A proline sits in a helix of the target, a bacterial DUF2442 domain-containing protein, its ring offering a small nonpolar surface among charged and polar neighbours. The binder facing it is a 120-residue nanobody.

Target: MLHVIDAKYIGDYKISIEFNDGYRFVADFKSVIKSDHRPIVQQLADIKFFKDFTLQVHTITWPNGVDFAPEFIKSLQ

Starting nanobody: QVQLQESGGGLVQPGGSLRLSCAASGLSIRDYYMSWYRQAPGKERELVATTSTDGSDTQYADSVKGRFTISRDNAKNTVSLQMNSLKPEDTAVYYCNLLKWEGDDIILYWGQGTQVTVSS

Structure prediction before any mutation:
Amino acid sequence: MLHVIDAKYIGDYKISIEFNDGYRFVADFKSVIKSDHRPIVQQLADIKFFKDFTLQVHTITWPNGVDFAPEFIKSLQ
Amino acid sequence: QVQLQESGGGLVQPGGSLRLSCAASGLSIRDYYMSWYRQAPGKERELVATTSTDGSDTQYADSVKGRFTISRDNAKNTVSLQMNSLKPEDTAVYYCNLLKWEGDDIILYWGQGTQVTVSS
């Protein structure tokens, strides 16, 4: 099962992601946020809020409950 | 020139209701996502309710789902939060928020806040 094991904000809606299979890349969430019409996802557009993610249930999670599946994150490459 | 004015806060007993309103001047709200946030003393600000630009999509914090209703009236340039079955843990300062993308940039406006106190 694919897990996110490390995540670090590096600016401009980009997060450096490491998976449990050793794969690492920089995920850019700007387009994902802009194109998602759900208003709860639009809260992530506020950079101060975007930076507040934590690792919960093997993926990145924001305090408002938004998360993305590790497989979806990996597909952003 | 842009101003957001919250109103409708106050002191209410547990089980009571309040209706908050946020009136905007100096801009049209129709292009903005609108949200209500709250912050209790010593706690982080949290999302309460949020709605899309036309009001067709709404989402709520789990703690208020079924009790609170967000609505917007683009013609009157207002957003409201109907709060029913209020509990002491709903005590907080409530803020309205406007958000939109302009190109690759974010435009944000915050209100000044209105106090809601739920106490017997």
């Amino acid at each position: 099962m694919l897990h996110v094991i490390d995540a670090k904000y590096i600016g401009d809606y980009k997060i450096s992601i490491e998976f449990n299979d050793g794969y690492r890349f920089v995920a850019d969430f700007k387009s994902v946020i802009k194109s998602d019409h759900r208003p709860i996802v639009q809260q992530l557009a506020d950079i101060k809020f975007f930076k507040d993610f934590t690792l919960q249930v093997h993926t990145i999670t924001w305090p408002n409950g938004v998360d993305f599946a590790p497989e979806f994150i990996k597909s952003l490459q | 020139q842009v101003q957001l004015q919250e109103s409708g806060g106050g002191l209410v007993q547990p089980g009571g209701s309040l209706r908050l309103s946020c009136a905007a001047s100096g801009l049209s709200i129709r292009d903005y996502y609108m949200s209500w946030y709250r912050q209790a003393p010593g706690k982080e600000r949290e999302l309460v309710a949020t709605t899309s630009t036309d009001g067709s999509d709404t989402q709520y914090a789990d703690s208020v789902k079924g009790r609170f209703t967000i609505s917007r009236d683009n013609a009157k340039n207002t957003v409201s939060l109907q709060m029913n079955s209020l509990k002491p843990e709903d005590t907080a300062v409530y803020y309205c928020n406007l958000l939109k993308w302009e190109g690759d940039d974010i435009i944000l406006y915050w209100g000044q806040g209105t106090q809601v106190t739920v106490s017997s």

Numbering runs sequentially along each chain, without an antibody scheme. All structures and verdicts on binding here come from computation, not experiment.

At the start, the nanobody's CDR1 and CDR2 loops surround that proline, the target's P39, while CDR3 reaches the target's K30, K34, A45 and D46. Each round mutates the nanobody and is compared with the baseline, the best design so far.

What happens with Y33T in CDR1 and T50L in CDR2? Both original residues rest on the target's P39, and Y33 also meets its Q42. The modelled interaction gets much weaker, with no reliable pose. Losing the aromatic ring or crowding the proline with leucine could each be responsible.

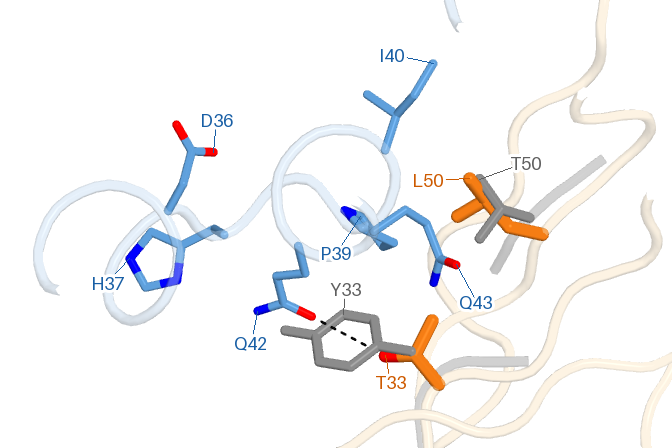
Y33T and T50L near the target's P39 and Q42, with old side chains gray, new ones orange and target residues blue. The close-ups each come from a single predicted structure, whose polar contacts are dashed; some don't hold up in repeat predictions, and the text doesn't count them.

How does Q59H fare in CDR2? The glutamine touches the target's P39 and I40 and hydrogen-bonds to the I40 backbone. The modelled interaction gets stronger, making this the baseline. Histidine keeps only the side-on contact with I40, while the binder's Y33 gains the target's H37. A flat ring may suit I40 well enough to outweigh the lost bond.

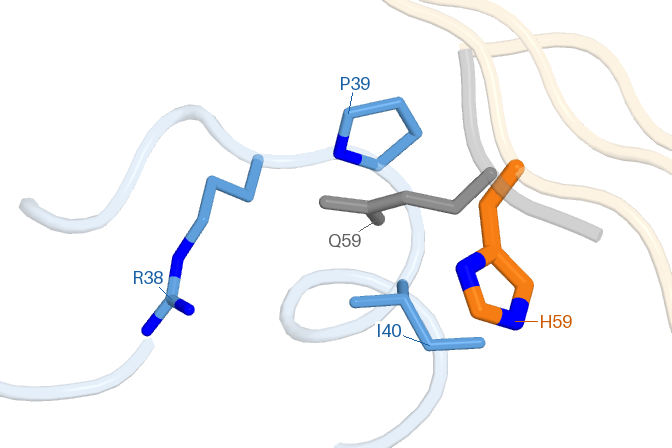
Q59H beside the target's R38, P39 and I40.

What about I106P with L108F in CDR3? I106 lies against the target's A45, and L108 grazes its D46. Together they strengthen the modelled interaction, and both are carried forward. F108 covers A45 and D46, while P106 only brushes the target's Y13 and A45. The binder's L99 gains Q42, although its Y33 loses H37 and its W101 loses Y13. Broader coverage by phenylalanine or a stiffer loop from proline could explain the gain.

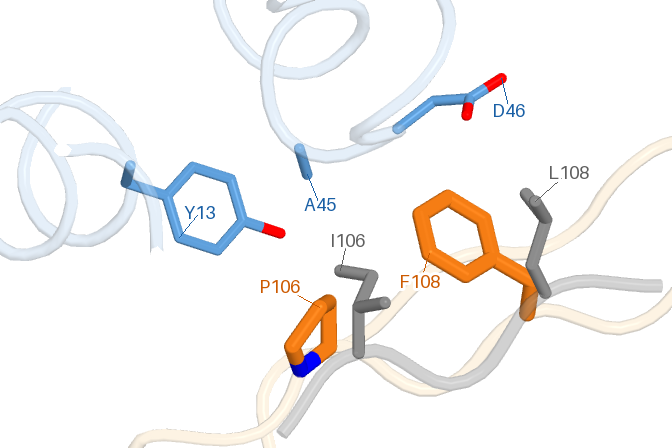
I106P and L108F with the target's Y13, A45 and D46.

Where do G103L and F108T lead? G103 hydrogen-bonds through its backbone to the target's K34, and F108 covers A45 and D46. The result is a much weaker modelled interaction. L103 keeps the backbone bond, but T108 makes no lasting contact. Lost coverage is a likely cause, though replacing glycine may also strain the loop.

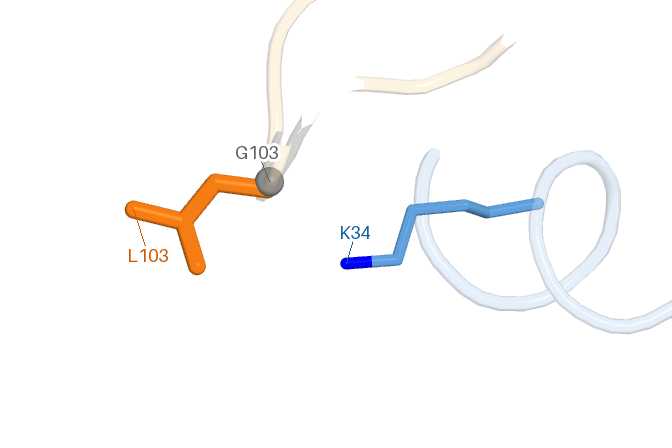
G103L next to the target's K34.

What comes of T58M, P106M and F108R? T58 in CDR2 skims the target's P39, P106 skims Y13 and A45, and F108 sits on A45 and D46. The modelled interaction weakens. M58 remains peripheral, M106 reaches A45, and R108 forms a salt bridge with D46, but the binder's L99 loses Q42 and A45. An exposed charge pair may be poor compensation for nonpolar contact, though the three mutations cannot be separated.

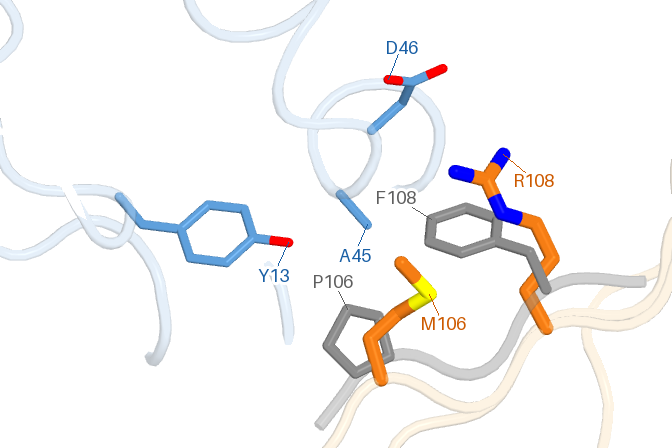
P106M and F108R near the target's Y13, A45 and D46.

What does Y32F do in CDR1? This tyrosine has no consistent contact with the target. The modelled interaction is essentially unchanged, and the baseline stays. Phenylalanine makes no lasting contact either, so the missing hydroxyl probably matters little.

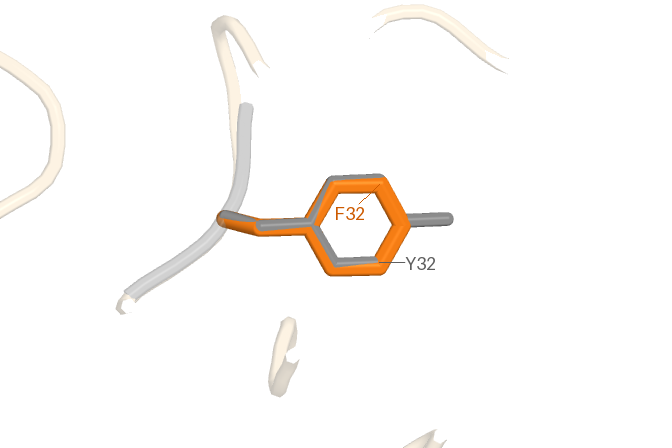
Y32F, with no target residue close enough to be drawn.

How do T53S, H59Q and L99G play out? T53 in CDR2 lies clear of the target, H59 touches its I40, and L99 in CDR3 touches its Q42 and A45. The modelled interaction becomes far weaker, and no dependable pose emerges. Undoing the histidine and stripping away the leucine side chain are both plausible causes.

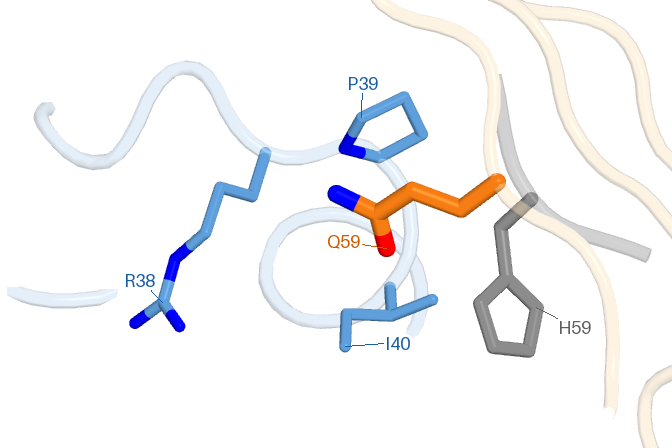
H59Q by the target's R38, P39 and I40.

What follows from Y32F, M34A and T58S? The binder's Y32 and M34, both in CDR1, have no regular target contact, and T58 just grazes the target's P39. The modelled interaction gets stronger, and all three join the baseline. The contacts stay as they were and do not explain the gain. Y32F was neutral alone, which points to the other two or to the combination.

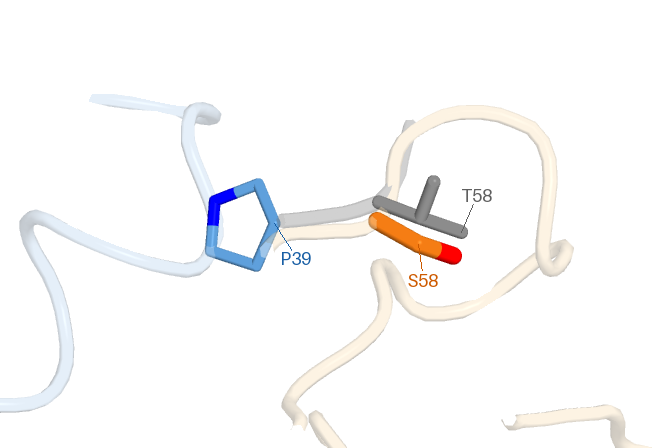
T58S near the target's P39.

What is the effect of W101E in CDR3? The tryptophan nestles against the target's K30, I33, K34 and A45 and hydrogen-bonds to Q42. A far weaker modelled interaction results, without a trustworthy pose. Glutamate might seem a match for two lysines, but their long hydrocarbon stems, together with I33 and A45, probably call for a broad ring.

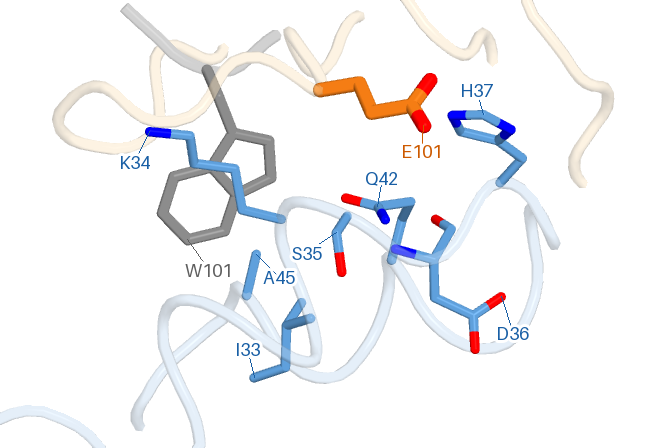
W101E, laid onto the earlier design's pose, among the target's I33, K34, Q42 and A45.

And F108N by itself? The phenylalanine spans the target's A45 and D46. The modelled interaction weakens sharply. Asparagine hydrogen-bonds to D46 but leaves A45, suggesting that a polar link cannot replace the ring's coverage.

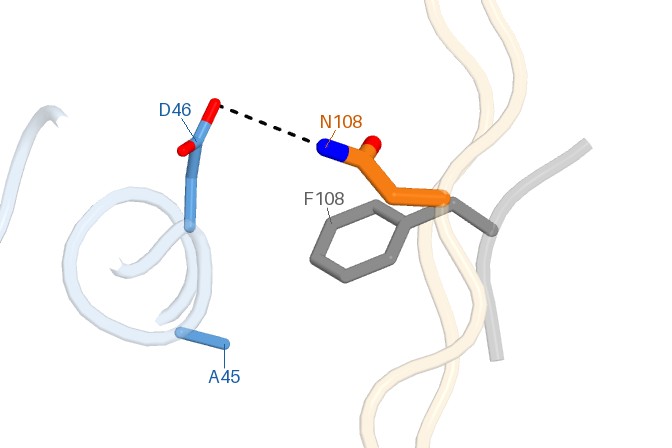
F108N beside the target's A45 and D46.

How does L99T turn out? The leucine leans on the target's Q42 and A45. The modelled interaction holds about level, and the baseline keeps L99. Threonine makes no persistent target contact, while the binder's W101 regains the target's Y13. Leucine's direct contacts therefore seem dispensable.

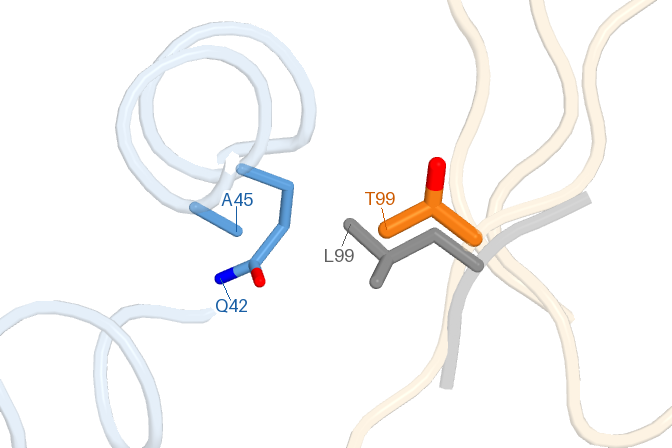
L99T near the target's Q42 and A45.

What do D57N, H59Q and F108L do together? D57 in CDR2 rests on the target's P39, H59 on I40, and F108 on A45 and D46. The modelled interaction is much weaker. N57 still meets P39, Q59 restores the bond to the I40 backbone, and the binder's framework Y37 bonds to the target's Q43, but L108 touches only D46. The added hydrogen bonds apparently do not make up for what the three mutations remove.

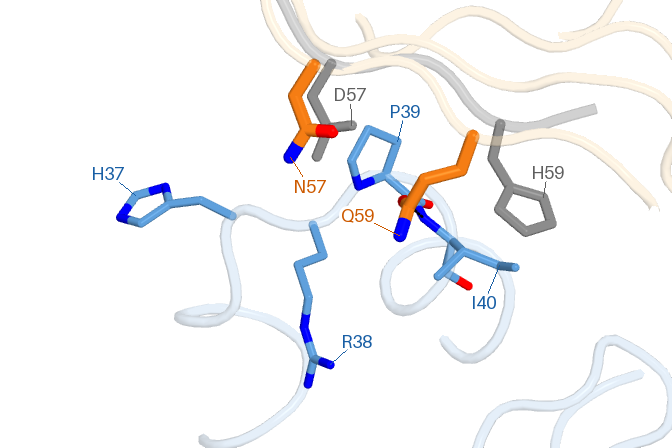
D57N and H59Q around the target's P39 and I40.

What about F108L alone? Again the starting point is a ring across the target's A45 and D46. The modelled interaction gets weaker, and the baseline stands. Leucine keeps D46 but misses A45, so being nonpolar seems insufficient without the ring's reach. This supports a role for L108F in the earlier gain, and the milder loss suggests that D57N or H59Q added to the previous round's drop.

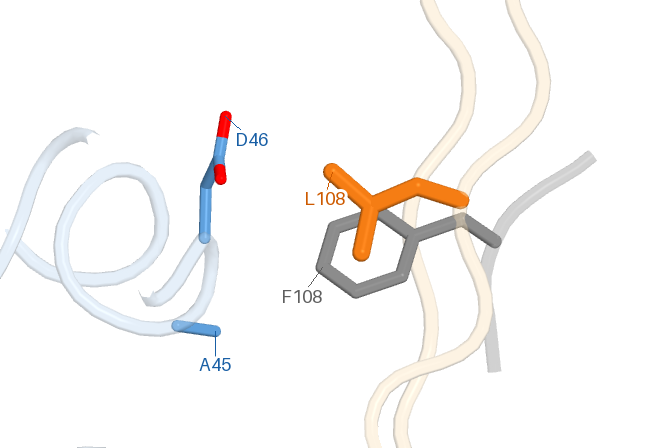
F108L with the target's A45 and D46.

How does the design respond to Y33W, G103M and P106V? Y33 meets the target's P39 and Q42, G103 bonds to K34, and P106 brushes Y13 and A45. The modelled interaction weakens greatly. W33 adds the target's H37 and R38, M103 keeps the backbone bond, V106 stays marginal, and the binder's L99 loses Q42. The contacts offer no clear explanation, though an oversized ring or an altered CDR3 shape is possible.

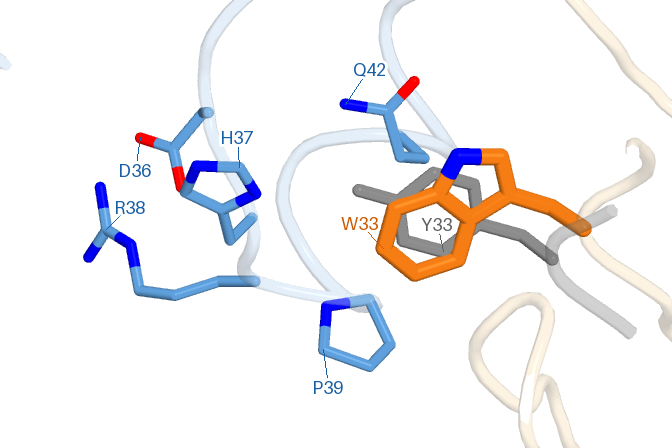
Y33W against the target's H37, R38, P39 and Q42.

What happens with L99G on its own? L99 touches the target's Q42 and A45. The modelled interaction gets much weaker. Glycine loses both contacts, but so did threonine at no evident cost. The likelier reason is structural: a side chain here may brace CDR3, which glycine leaves too flexible.

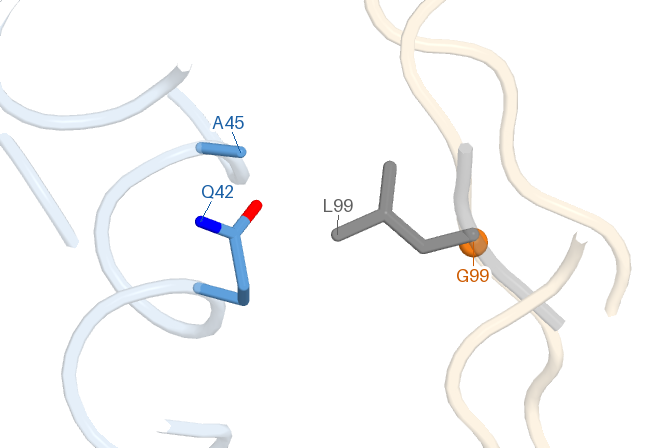
L99G near the target's Q42 and A45.

What results from Y33R with P106M? Y33 lies on the target's P39 and Q42, and P106 lightly touches Y13 and A45. The modelled interaction is far weaker, with no well-defined pose. Arginine may be a poor substitute for an aromatic face against proline, especially near the target's own R38, but P106M could contribute.

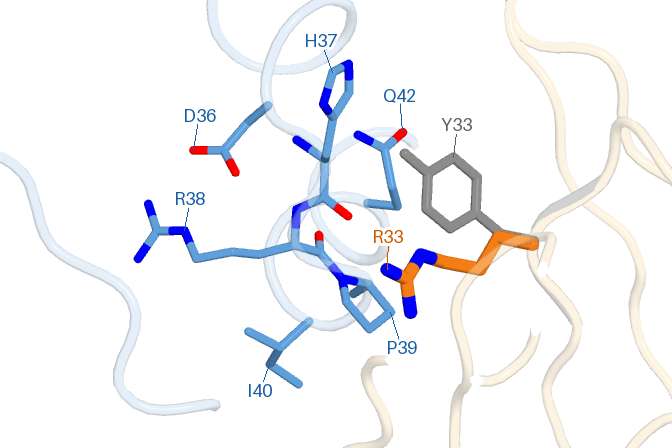
Y33R, laid onto the earlier design's pose, near the target's H37, R38, P39 and Q42.

How do S52R, W101F and F108V fare? S52 in CDR2 skims the target's P39, W101 lies among K30, I33, K34 and A45 while bonding to Q42, and F108 covers A45 and D46. The modelled interaction weakens drastically, and the pose is uncertain. F101 cannot donate tryptophan's hydrogen bond, valine has less reach, and arginine adds bulk near P39, so any of them could be involved.

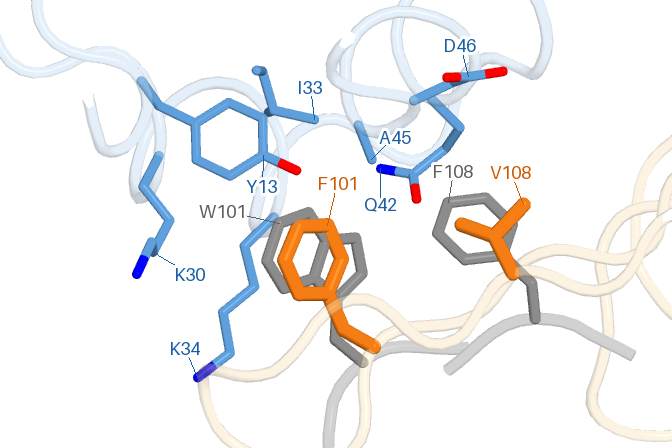
W101F and F108V with the target's K30, I33, K34, Q42, A45 and D46.

What do D57S and H59Q bring? D57 touches the target's P39, and H59 its I40. The modelled interaction becomes weaker. S57 keeps P39, while Q59 regains P39 and the bond to the I40 backbone. This fits the earlier preference for histidine, although losing aspartate's charge near the target's R38 may also matter.

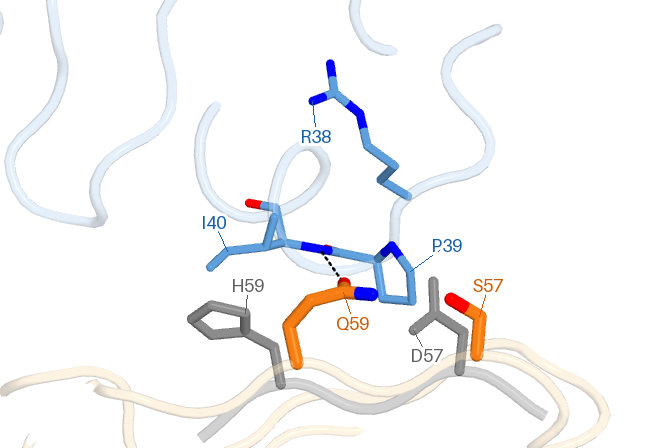
D57S and H59Q by the target's R38, P39 and I40.

The best design overall comes from the eighth round and carries Y32F, M34A, T58S, Q59H, I106P and L108F. Its modelled interaction is far stronger than that of the starting nanobody, and its interface is predicted with confidence.

Final nanobody: QVQLQESGGGLVQPGGSLRLSCAASGLSIRDFYASWYRQAPGKERELVATTSTDGSDSHYADSVKGRFTISRDNAKNTVSLQMNSLKPEDTAVYYCNLLKWEGDDPIFYWGQGTQVTVSS

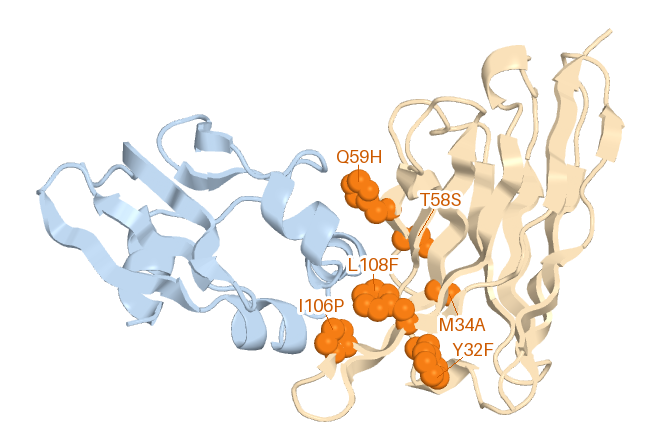
The whole final complex, with the target pale blue, the binder pale orange and side chains that differ from the start as orange spheres.

The predictions favor rings at the main contact points. The binder's W101 fills the patch formed by the target's K30, I33, K34 and A45 and bonds to Q42. F108 spans the target's A45 and D46, and H59 meets its I40. Y33 covers the target's P39 alongside T50 and D57, and every variant replacing it is predicted to bind much more weakly, though each also carries other mutations.

Around these, the favored design keeps G103 and D104, which hold the target's K34 through a backbone bond and a salt bridge, and framework L47 against the target's Q43. Binder position 99 appears to need a side chain, with leucine and threonine both serving. F32, A34, S58 and P106 accompany gains without being individually credited.

The predictions argue against glutamate at binder position 101, glycine at 99, and smaller or polar residues at 108. Above all, they discourage giving up a well-placed ring for an extra hydrogen bond or salt bridge.